The target is a DUF6415 family natural product biosynthesis protein from an unclassified Streptomyces.

Target sequence: MTGVLRASYDLMRVKEAIRCAKLAEPTGQEQRALLLALRGHIRALLPYAEVRRGELDPQAHAWFELGNIIASARTLADSTPLPGREAAYVLLLAGSAEQLLAHVEDDSRVEMPR

Starting minibinder: MKSFEEFFESLKEKSSEELAEALKEYYKETEDKGEFFKLLVKLYEKYGEEDDEKLDAVYEVLKEILN

The two are predicted to dock like this:
């Protein structure tokens, strides 16, 4: 069994959603679809990011940086967008997802939780 | 370089244009991009209902740093 195949599939969907949010400036139904998808992706990535952080030296810069990424992503995913400001919220979600992805993707040998 | 708390407090006095410039400069200098992103989330919540110009500045910074 290889976690690389499953991680690659899941990560491609995450990358697609991030790219769409950053480049398309979505509105209407597309914006709502990306909002829901990115929120779901963040929630799916958070357990992996927690595992990765637990493997880091707690004196290392990376440990603190990843902790901040996790905290902000969790807060954002648990919040609701402000009325009329969904575009900024979606972009924040995309940025959070991208930061989480960078930490998870760098170690593709680590099997993701099922 | 100012501490994160000193930097955050300094933003209160800035216009929307000054805010965007300060955020971009802080982003370039910070070693903790995660901490910076937490700040952006905080500013989204702070400005989102009450200060359209400053939220627009935050949005412009987001577009720049993510592209």
């Amino acid at each position: 069994m290889t976690g690389v195949l499953r991680a690659s599939y899941d990560l491609m969907r995450v990358k697609e959603a991030i790219r769409c949010a950053k480049l398309a400036e979505p509105t209407g139904q597309e914006q709502r679809a990306l909002l829901l998808a990115l929120r779901g992706h963040i929630r799916a990535l958070l357990p992996y990011a927690e595992v990765r952080r637990g493997e880091l030296d707690p004196q290392a810069h990376a440990w603190f940086e990843l902790g901040n990424i996790i905290a902000s992503a969790r807060t954002l995913a648990d919040s609701t967008p402000l009325p009329g400001r969904e575009a900024a919220y979606v972009l924040l979600l995309a940025g959070s997802a991208e930061q989480l992805l960078a930490h998870v993707e760098d170690d593709s040998r680590v099997e993701m939780p099922r | 370089m100012k501490s994160f708390e000193e930097f955050f407090e300094s933003l209160k006095e800035k216009s929307s244009e000054e805010l965007a410039e300060a955020l971009k400069e802080y982003y370039k200098e910070t070693e903790d991009k995660g901490e910076f992103f937490k700040l952006l989330v905080k500013l989204y919540e702070k400005y989102g209902e009450e200060d359209d110009e400053k939220l627009d500045a935050v949005y412009e910074v987001l577009k720049e740093i993510l592209n």

Every structure and effect described here comes from computational prediction, not from measurement.

## Design 1: Y44F and L62T

Q: In the binder's third helix, Tyr44 hydrogen-bonds to the backbone of target Leu82 and Arg85 and packs against both, along with Ala88, Tyr89 and Leu92. In its fourth helix, Leu62 rests on target Leu91 and Leu92. Is Y44F with L62T a predicted upgrade?

A: No, a large predicted downgrade, so the starting design remains the running best. Phe44 keeps Ala88, Tyr89 and Leu92 but loses the loop residues Leu82 and Arg85, while Thr62 reaches only Leu91. The missing hydroxyl and the shorter, more polar threonine could each be costly.

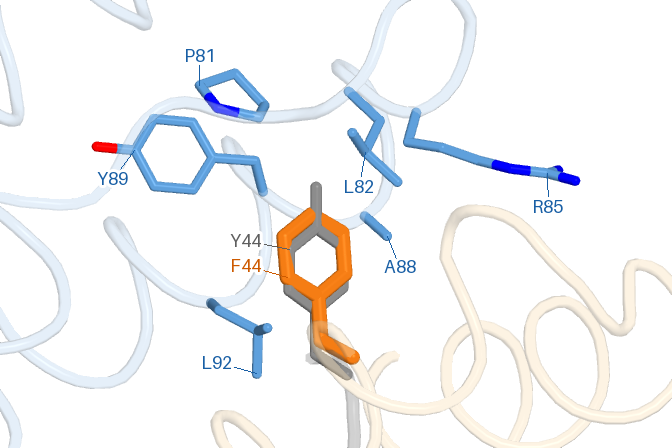
Y44F near target Leu82, Arg85 and Tyr89, with the old side chain gray, the new one orange and target residues blue. Throughout, dashed lines are the polar contacts of just the one model drawn; a bond that most other predictions lack is treated as absent in the text.

## Design 2: Y44P

Q: Binder Tyr44 spans the target's Leu82 loop and the helix bearing Leu92. Is predicted binding increased, decreased or unchanged by Y44P?

A: Decreased, and sharply. Pro44 touches only Leu82. Proline offers neither an aromatic ring nor a hydroxyl, and it may also distort the binder's helix.

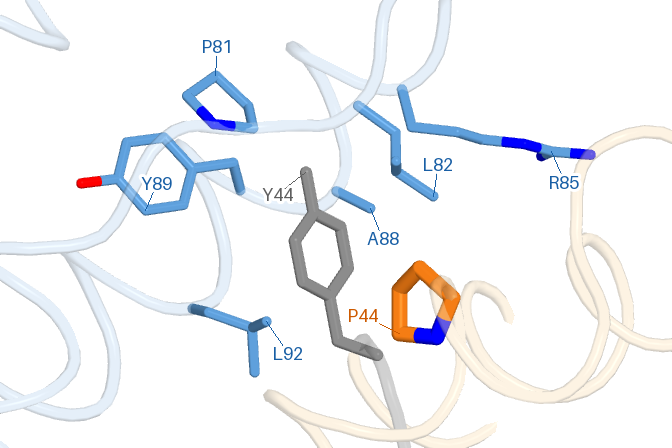
Y44P beside target Leu82, Arg85, Ala88 and Leu92.

## Design 3: F37H and Y44W

Q: Phe37, in the binder's third helix, lies against target Leu92, Gly95 and Gln99, while Tyr44 bonds to the target's loop. What do F37H and Y44W do to predicted affinity?

A: They lower it greatly in the model. His37 keeps the old packing and adds hydrogen bonds to target Ser96 and the Leu92 backbone. Trp44 keeps Tyr89 and Leu92 but shifts toward Ser79 and Pro81, giving up the loop hydrogen bonds. Binder Gly48 gains a backbone bond to Arg85, and binder Lys63 leaves Leu91. A poor fit for the bulky tryptophan is plausible, though neither mutation is isolated.

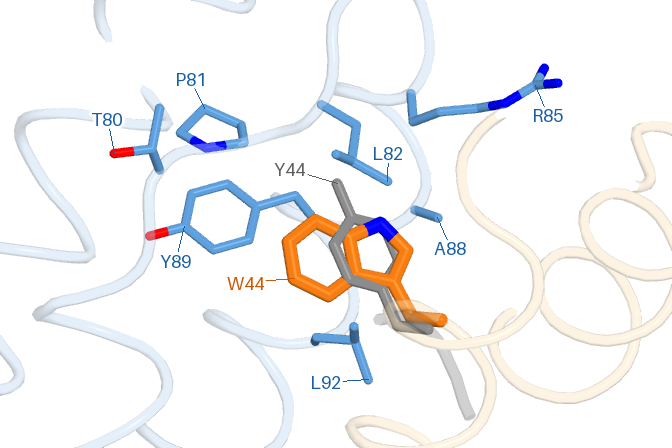
Y44W among target Pro81, Leu82, Arg85, Tyr89 and Leu92.

## Design 4: Y44F

Q: Binder Tyr44 has a hydroxyl that meets the backbone of target Leu82 and Arg85. Does Y44F alone weaken the predicted interaction?

A: Yes, the modelled interaction weakens greatly. Phe44 packs only on Ala88 and Leu92. Since the hydroxyl is the sole chemical difference, it probably both bonds to the loop and holds the ring in place. This mutation could account for the first design's result without any help from L62T.

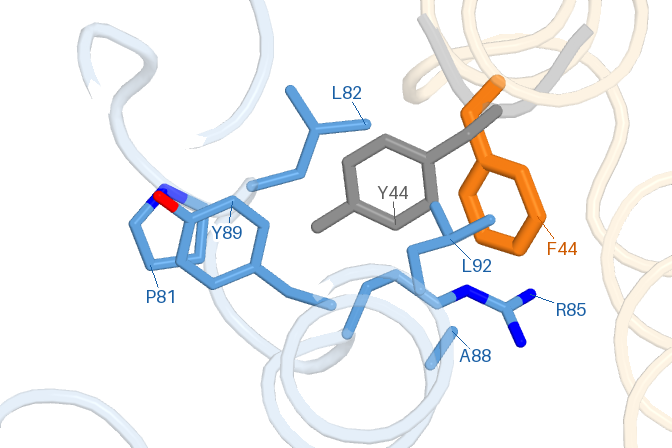
Y44F with target Leu82, Arg85, Ala88, Tyr89 and Leu92.

## Design 5: F37I and D56P

Q: Binder Phe37 covers target Leu92, Gly95 and Gln99, and Asp56 in the fourth helix forms a salt bridge with target Arg85. With F37I and D56P, would predicted binding get stronger?

A: No, it is expected to weaken considerably. Ile37 reaches only Gly95, Pro56 has no lasting contact, and binder Glu31 loses its backbone bond to target His61. Reduced packing, the lost salt bridge and proline's strain on a helix may all contribute.

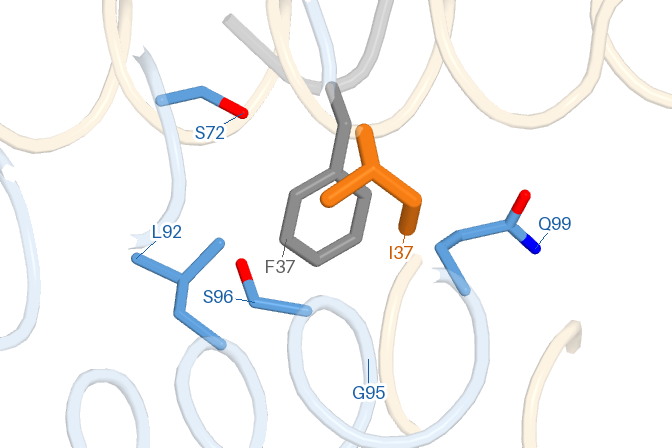
F37I facing target Leu92, Gly95 and Gln99.

## Design 6: K33E and F37E

Q: Binder Lys33, in the third helix, makes a backbone hydrogen bond to target Glu65, and Phe37 sits on Leu92, Gly95 and Gln99. Is K33E with F37E a predicted upgrade?

A: No, a predicted downgrade. Glu33 keeps the backbone bond and adds a hydrogen bond to Gln99, but brings negative charge close to Glu65. Glu37 packs only on Gln99. Repulsion and lost packing are both reasonable explanations.

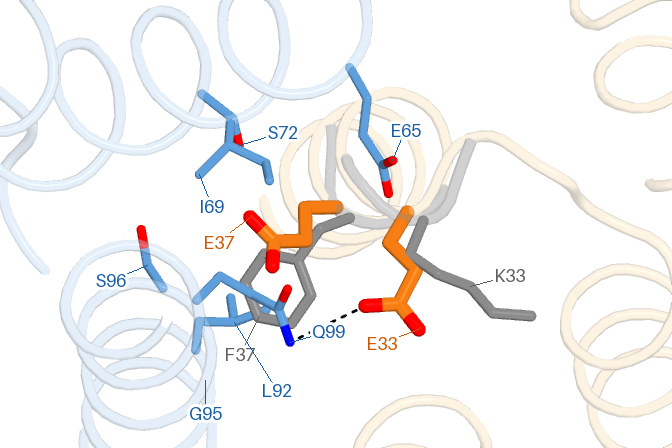
K33E and F37E near target Glu65, Leu92, Gly95 and Gln99.

## Design 7: F37E and Y44V

Q: Binder Phe37 and Tyr44 both press on target Leu92, and Tyr44 also holds the loop. Do F37E and Y44V leave predicted binding increased, decreased or unchanged?

A: Decreased, by a wide margin. The model cannot place this binder reliably, so its contacts cannot be read. Removing both rings, along with the hydroxyl, probably leaves too little to seat the helix.

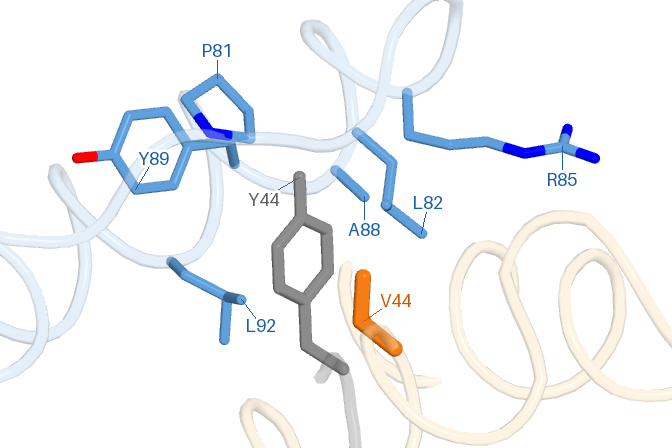
Y44V with target Leu82, Arg85, Ala88 and Leu92.

## Design 8: L55F

Q: Leu55, in the binder's fourth helix, packs against target Arg85. What does L55F do to predicted affinity?

A: It raises predicted affinity, and this design becomes the running best. Phe55 keeps Arg85 and also reaches Ala88, while binder Gly48 gains a backbone hydrogen bond to Arg85. The broad ring probably covers the arginine and its small neighbour more fully than leucine does.

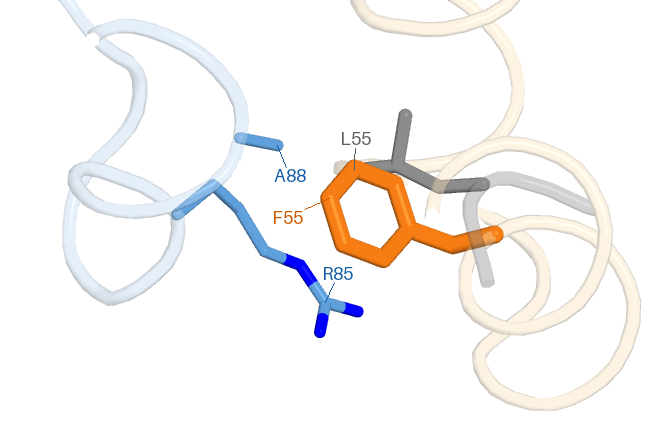
L55F beside target Arg85 and Ala88.

## Design 9: F37Q and E45K

Q: In the running best, binder Phe37 contacts target Leu92, Gly95 and Ser96, and Glu45 in the same helix just grazes Leu82. Do F37Q and E45K weaken the predicted interaction?

A: No, the modelled interaction tightens, and both mutations join the running best. Gln37 hydrogen-bonds to Ser96 and the Leu92 backbone and packs on Gln99. Lys45 only brushes Thr75, Ser79 and Leu82. A neutral amide may suit the polar groups around position 37, but the gain belongs to the pair. His37 makes similar bonds in the third design, where Y44W may mask any benefit.

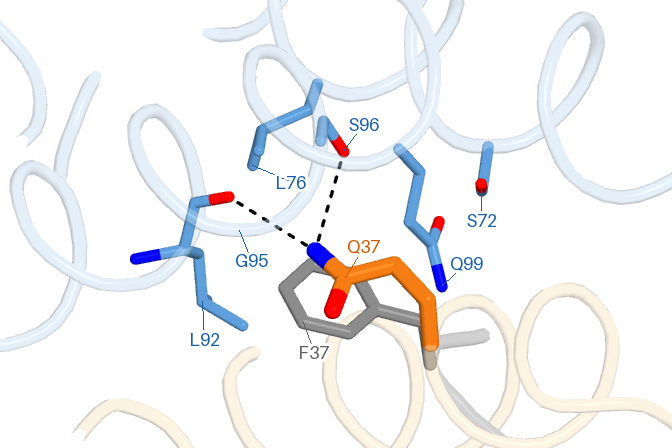
F37Q near target Leu92, Ser96 and Gln99.

## Design 10: D56E

Q: Binder Asp56 has no persistent target contact in the running best. If the binder carried D56E, would predicted binding get stronger?

A: No, it is expected to stay about the same, so Asp56 remains. Glu56 makes only glancing contact with target Arg85. The charge is unchanged, and the extra reach apparently adds little.

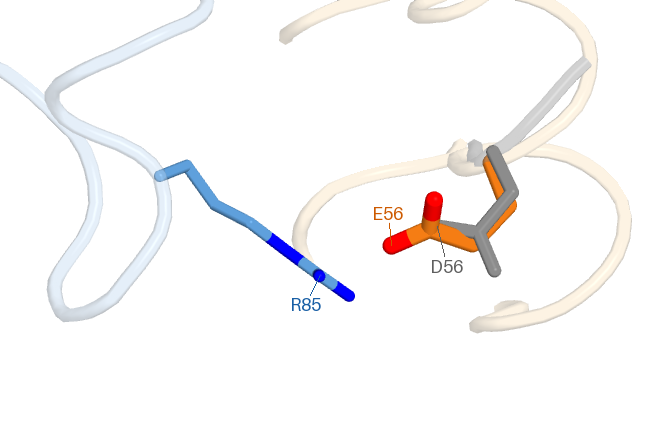
D56E near target Arg85.

## Design 11: K24L and K38L

Q: Lys24, in the binder's second helix, has no stable contact with the target. Lys38, in the third, hydrogen-bonds to target Asn68 and packs on Asn68 and Ser72. Is K24L with K38L a predicted upgrade?

A: Yes, a predicted upgrade, and both mutations enter the running best. Leu24 is also out of contact, Leu38 keeps only Ser72, and binder Gln37 now packs on Ser72 too. These contacts do not clearly explain the gain. Leucine may steady the binder's helices or let them sit more snugly.

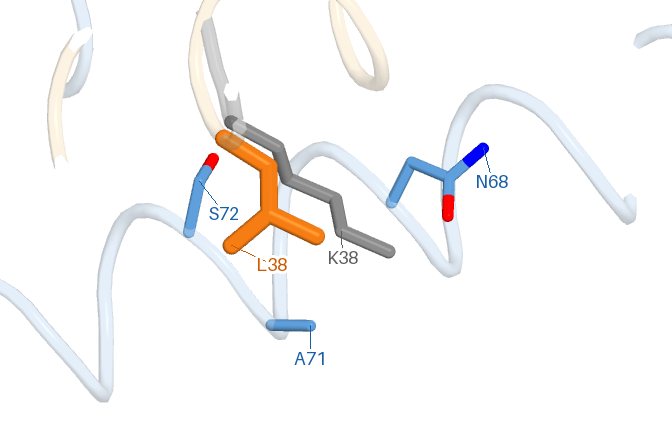
K38L beside target Asn68, Ala71 and Ser72.

## Design 12: E31D and F55Y

Q: Glu31, in a binder loop, makes a backbone hydrogen bond to target His61, and Phe55 covers Arg85 and Ala88. Classify predicted binding with E31D and F55Y as increased, decreased or unchanged.

A: Essentially unchanged, so neither is kept. Asp31 retains the bond and adds packing on His61, while Tyr55 has the same partners as Phe55. The ring seems to be what matters at 55, since the added hydroxyl makes no bond to the target.

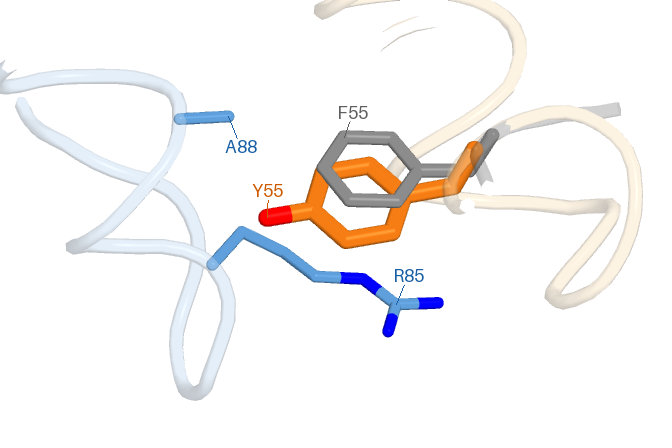
F55Y against target Arg85 and Ala88.

## Design 13: L40R

Q: Leu40, in the binder's third helix, makes only slight contact with target Leu92. What does L40R do to predicted affinity?

A: It lowers predicted affinity steeply. Arg40 packs on Leu92 and binder Leu38 gains Ala71, but binder Lys33 loses its bond to Glu65, Leu62 leaves Ala88, and Leu66 leaves Lys22. Such scattered losses suggest that a long, charged side chain in this nonpolar spot disturbs the binder's fold or seating.

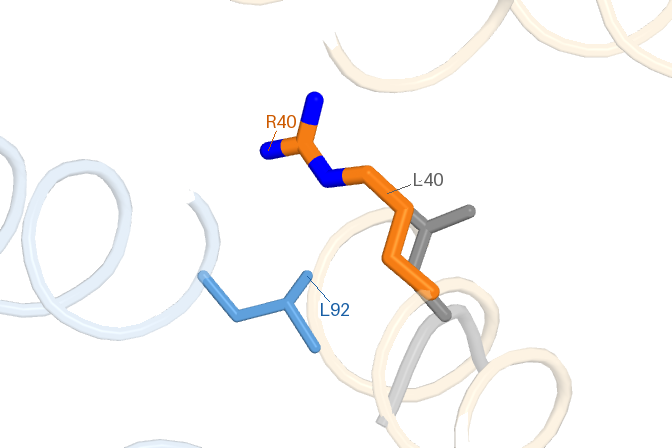
L40R next to target Leu92.

## Design 14: E31D and E49K

Q: Binder Glu31 bonds through the backbone to target His61, and Glu49, in another loop, leans on target Leu82. Do E31D and E49K weaken the predicted interaction?

A: No, the modelled interaction is essentially unaffected, and the running best stands. Asp31 again keeps its bond and packs on His61, and Lys49 still leans on Leu82. That contact probably uses the side chain's carbon stem, which is available with either charge.

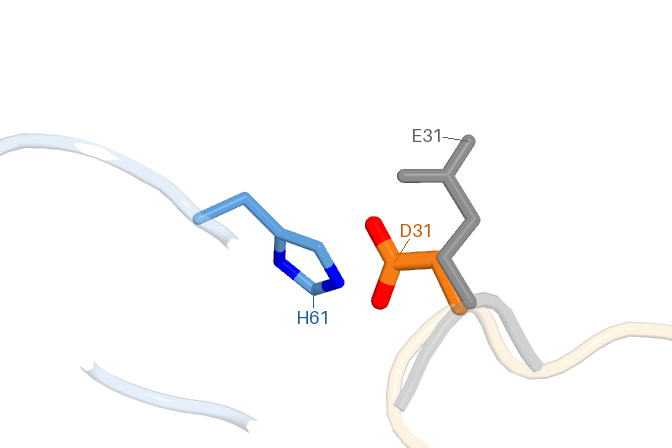
E31D beside target His61.

## Design 15: Y44F and K45S

Q: Binder Tyr44 still bonds to the backbone of target Leu82 and Arg85, and Lys45 now hydrogen-bonds to target Ser79. With Y44F and K45S, would predicted binding get stronger?

A: No, it is predicted to become much weaker. Phe44 retains only Ala88 and Leu92, and Ser45 has no lasting contact. Binder Lys63 and Leu66 pick up Leu91 and Gly95 respectively, but Lys33 and Gln37 lose Gln99, and Leu62 loses Ala88. Y44F is very costly alone in the fourth design, so the share due to K45S is unknown.

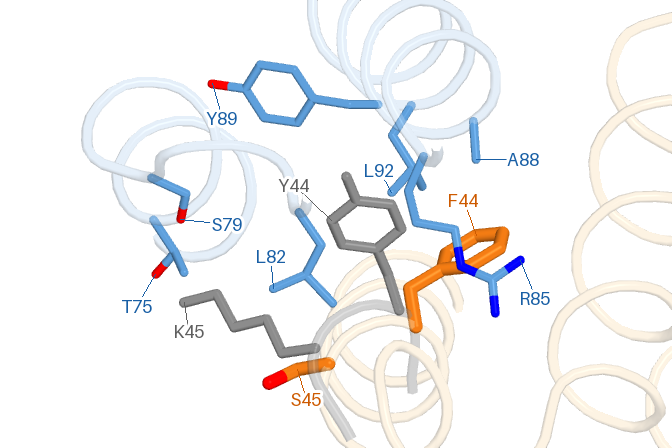
Y44F and K45S near target Ser79, Leu82, Arg85 and Leu92.

## Design 16: G48M and Y59F

Q: Gly48, at the end of the binder's third helix, makes a backbone hydrogen bond to target Arg85. Tyr59, in the fourth, packs on target Ala87, Ala88 and Leu91. Is G48M with Y59F a predicted upgrade?

A: No, a major predicted downgrade. Met48 loses the bond and only skims Leu82 and Arg85, whereas Phe59 keeps the tyrosine's partners. Binder Leu40 packs on Leu92, but Lys45 loses Ser79 and Leu66 loses Lys22. Glycine may allow a close approach or a turn that methionine cannot, though Y59F may also contribute.

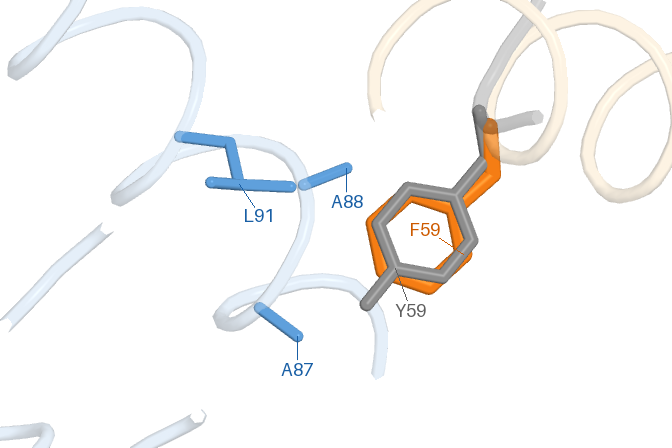
Y59F against target Ala87, Ala88 and Leu91.

## What the predictions favor

The best design overall is the eleventh, carrying K24L, F37Q, K38L, E45K and L55F. It is predicted to bind far better than the start, with a confidently modelled interface.

Final sequence: MKSFEEFFESLKEKSSEELAEALLEYYKETEDKGEFQLLLVKLYKKYGEEDDEKFDAVYEVLKEILN

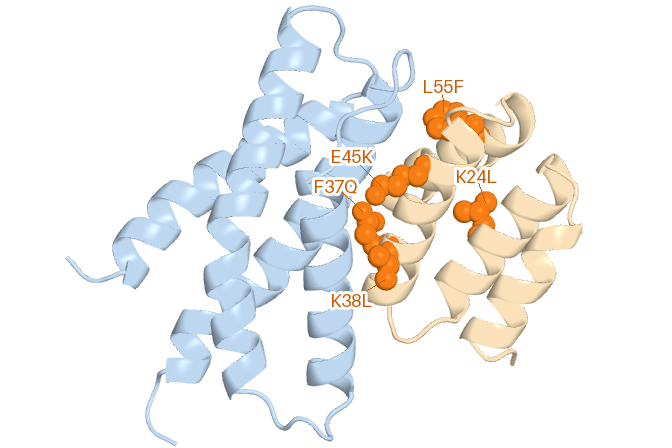
The final complex, with the target pale blue, the binder pale orange and the side chains that differ from the start as orange spheres.

The predictions most clearly favor tyrosine at binder position 44, its hydroxyl on the backbone of target Leu82 and Arg85 and its ring against Ala88, Tyr89 and Leu92. Around target Arg85, they favor an aromatic ring at 55 and, less certainly, glycine at 48, alongside the salt bridge from binder Asp52. Binder Val41, Tyr59, Leu62 and Leu66 supply nonpolar packing on the target's helices, though none is tested alone.

Gln37, bonded to target Ser96 and the Leu92 backbone, is favored together with Lys45, and Leu38 together with Leu24. Binder positions 31, 49 and 56 appear tolerant of the swaps tried.

The predictions argue against replacing Tyr44 or putting arginine at 40. On evidence from paired mutations, they also discourage proline at 56, methionine at 48, and glutamate at 33 or 37.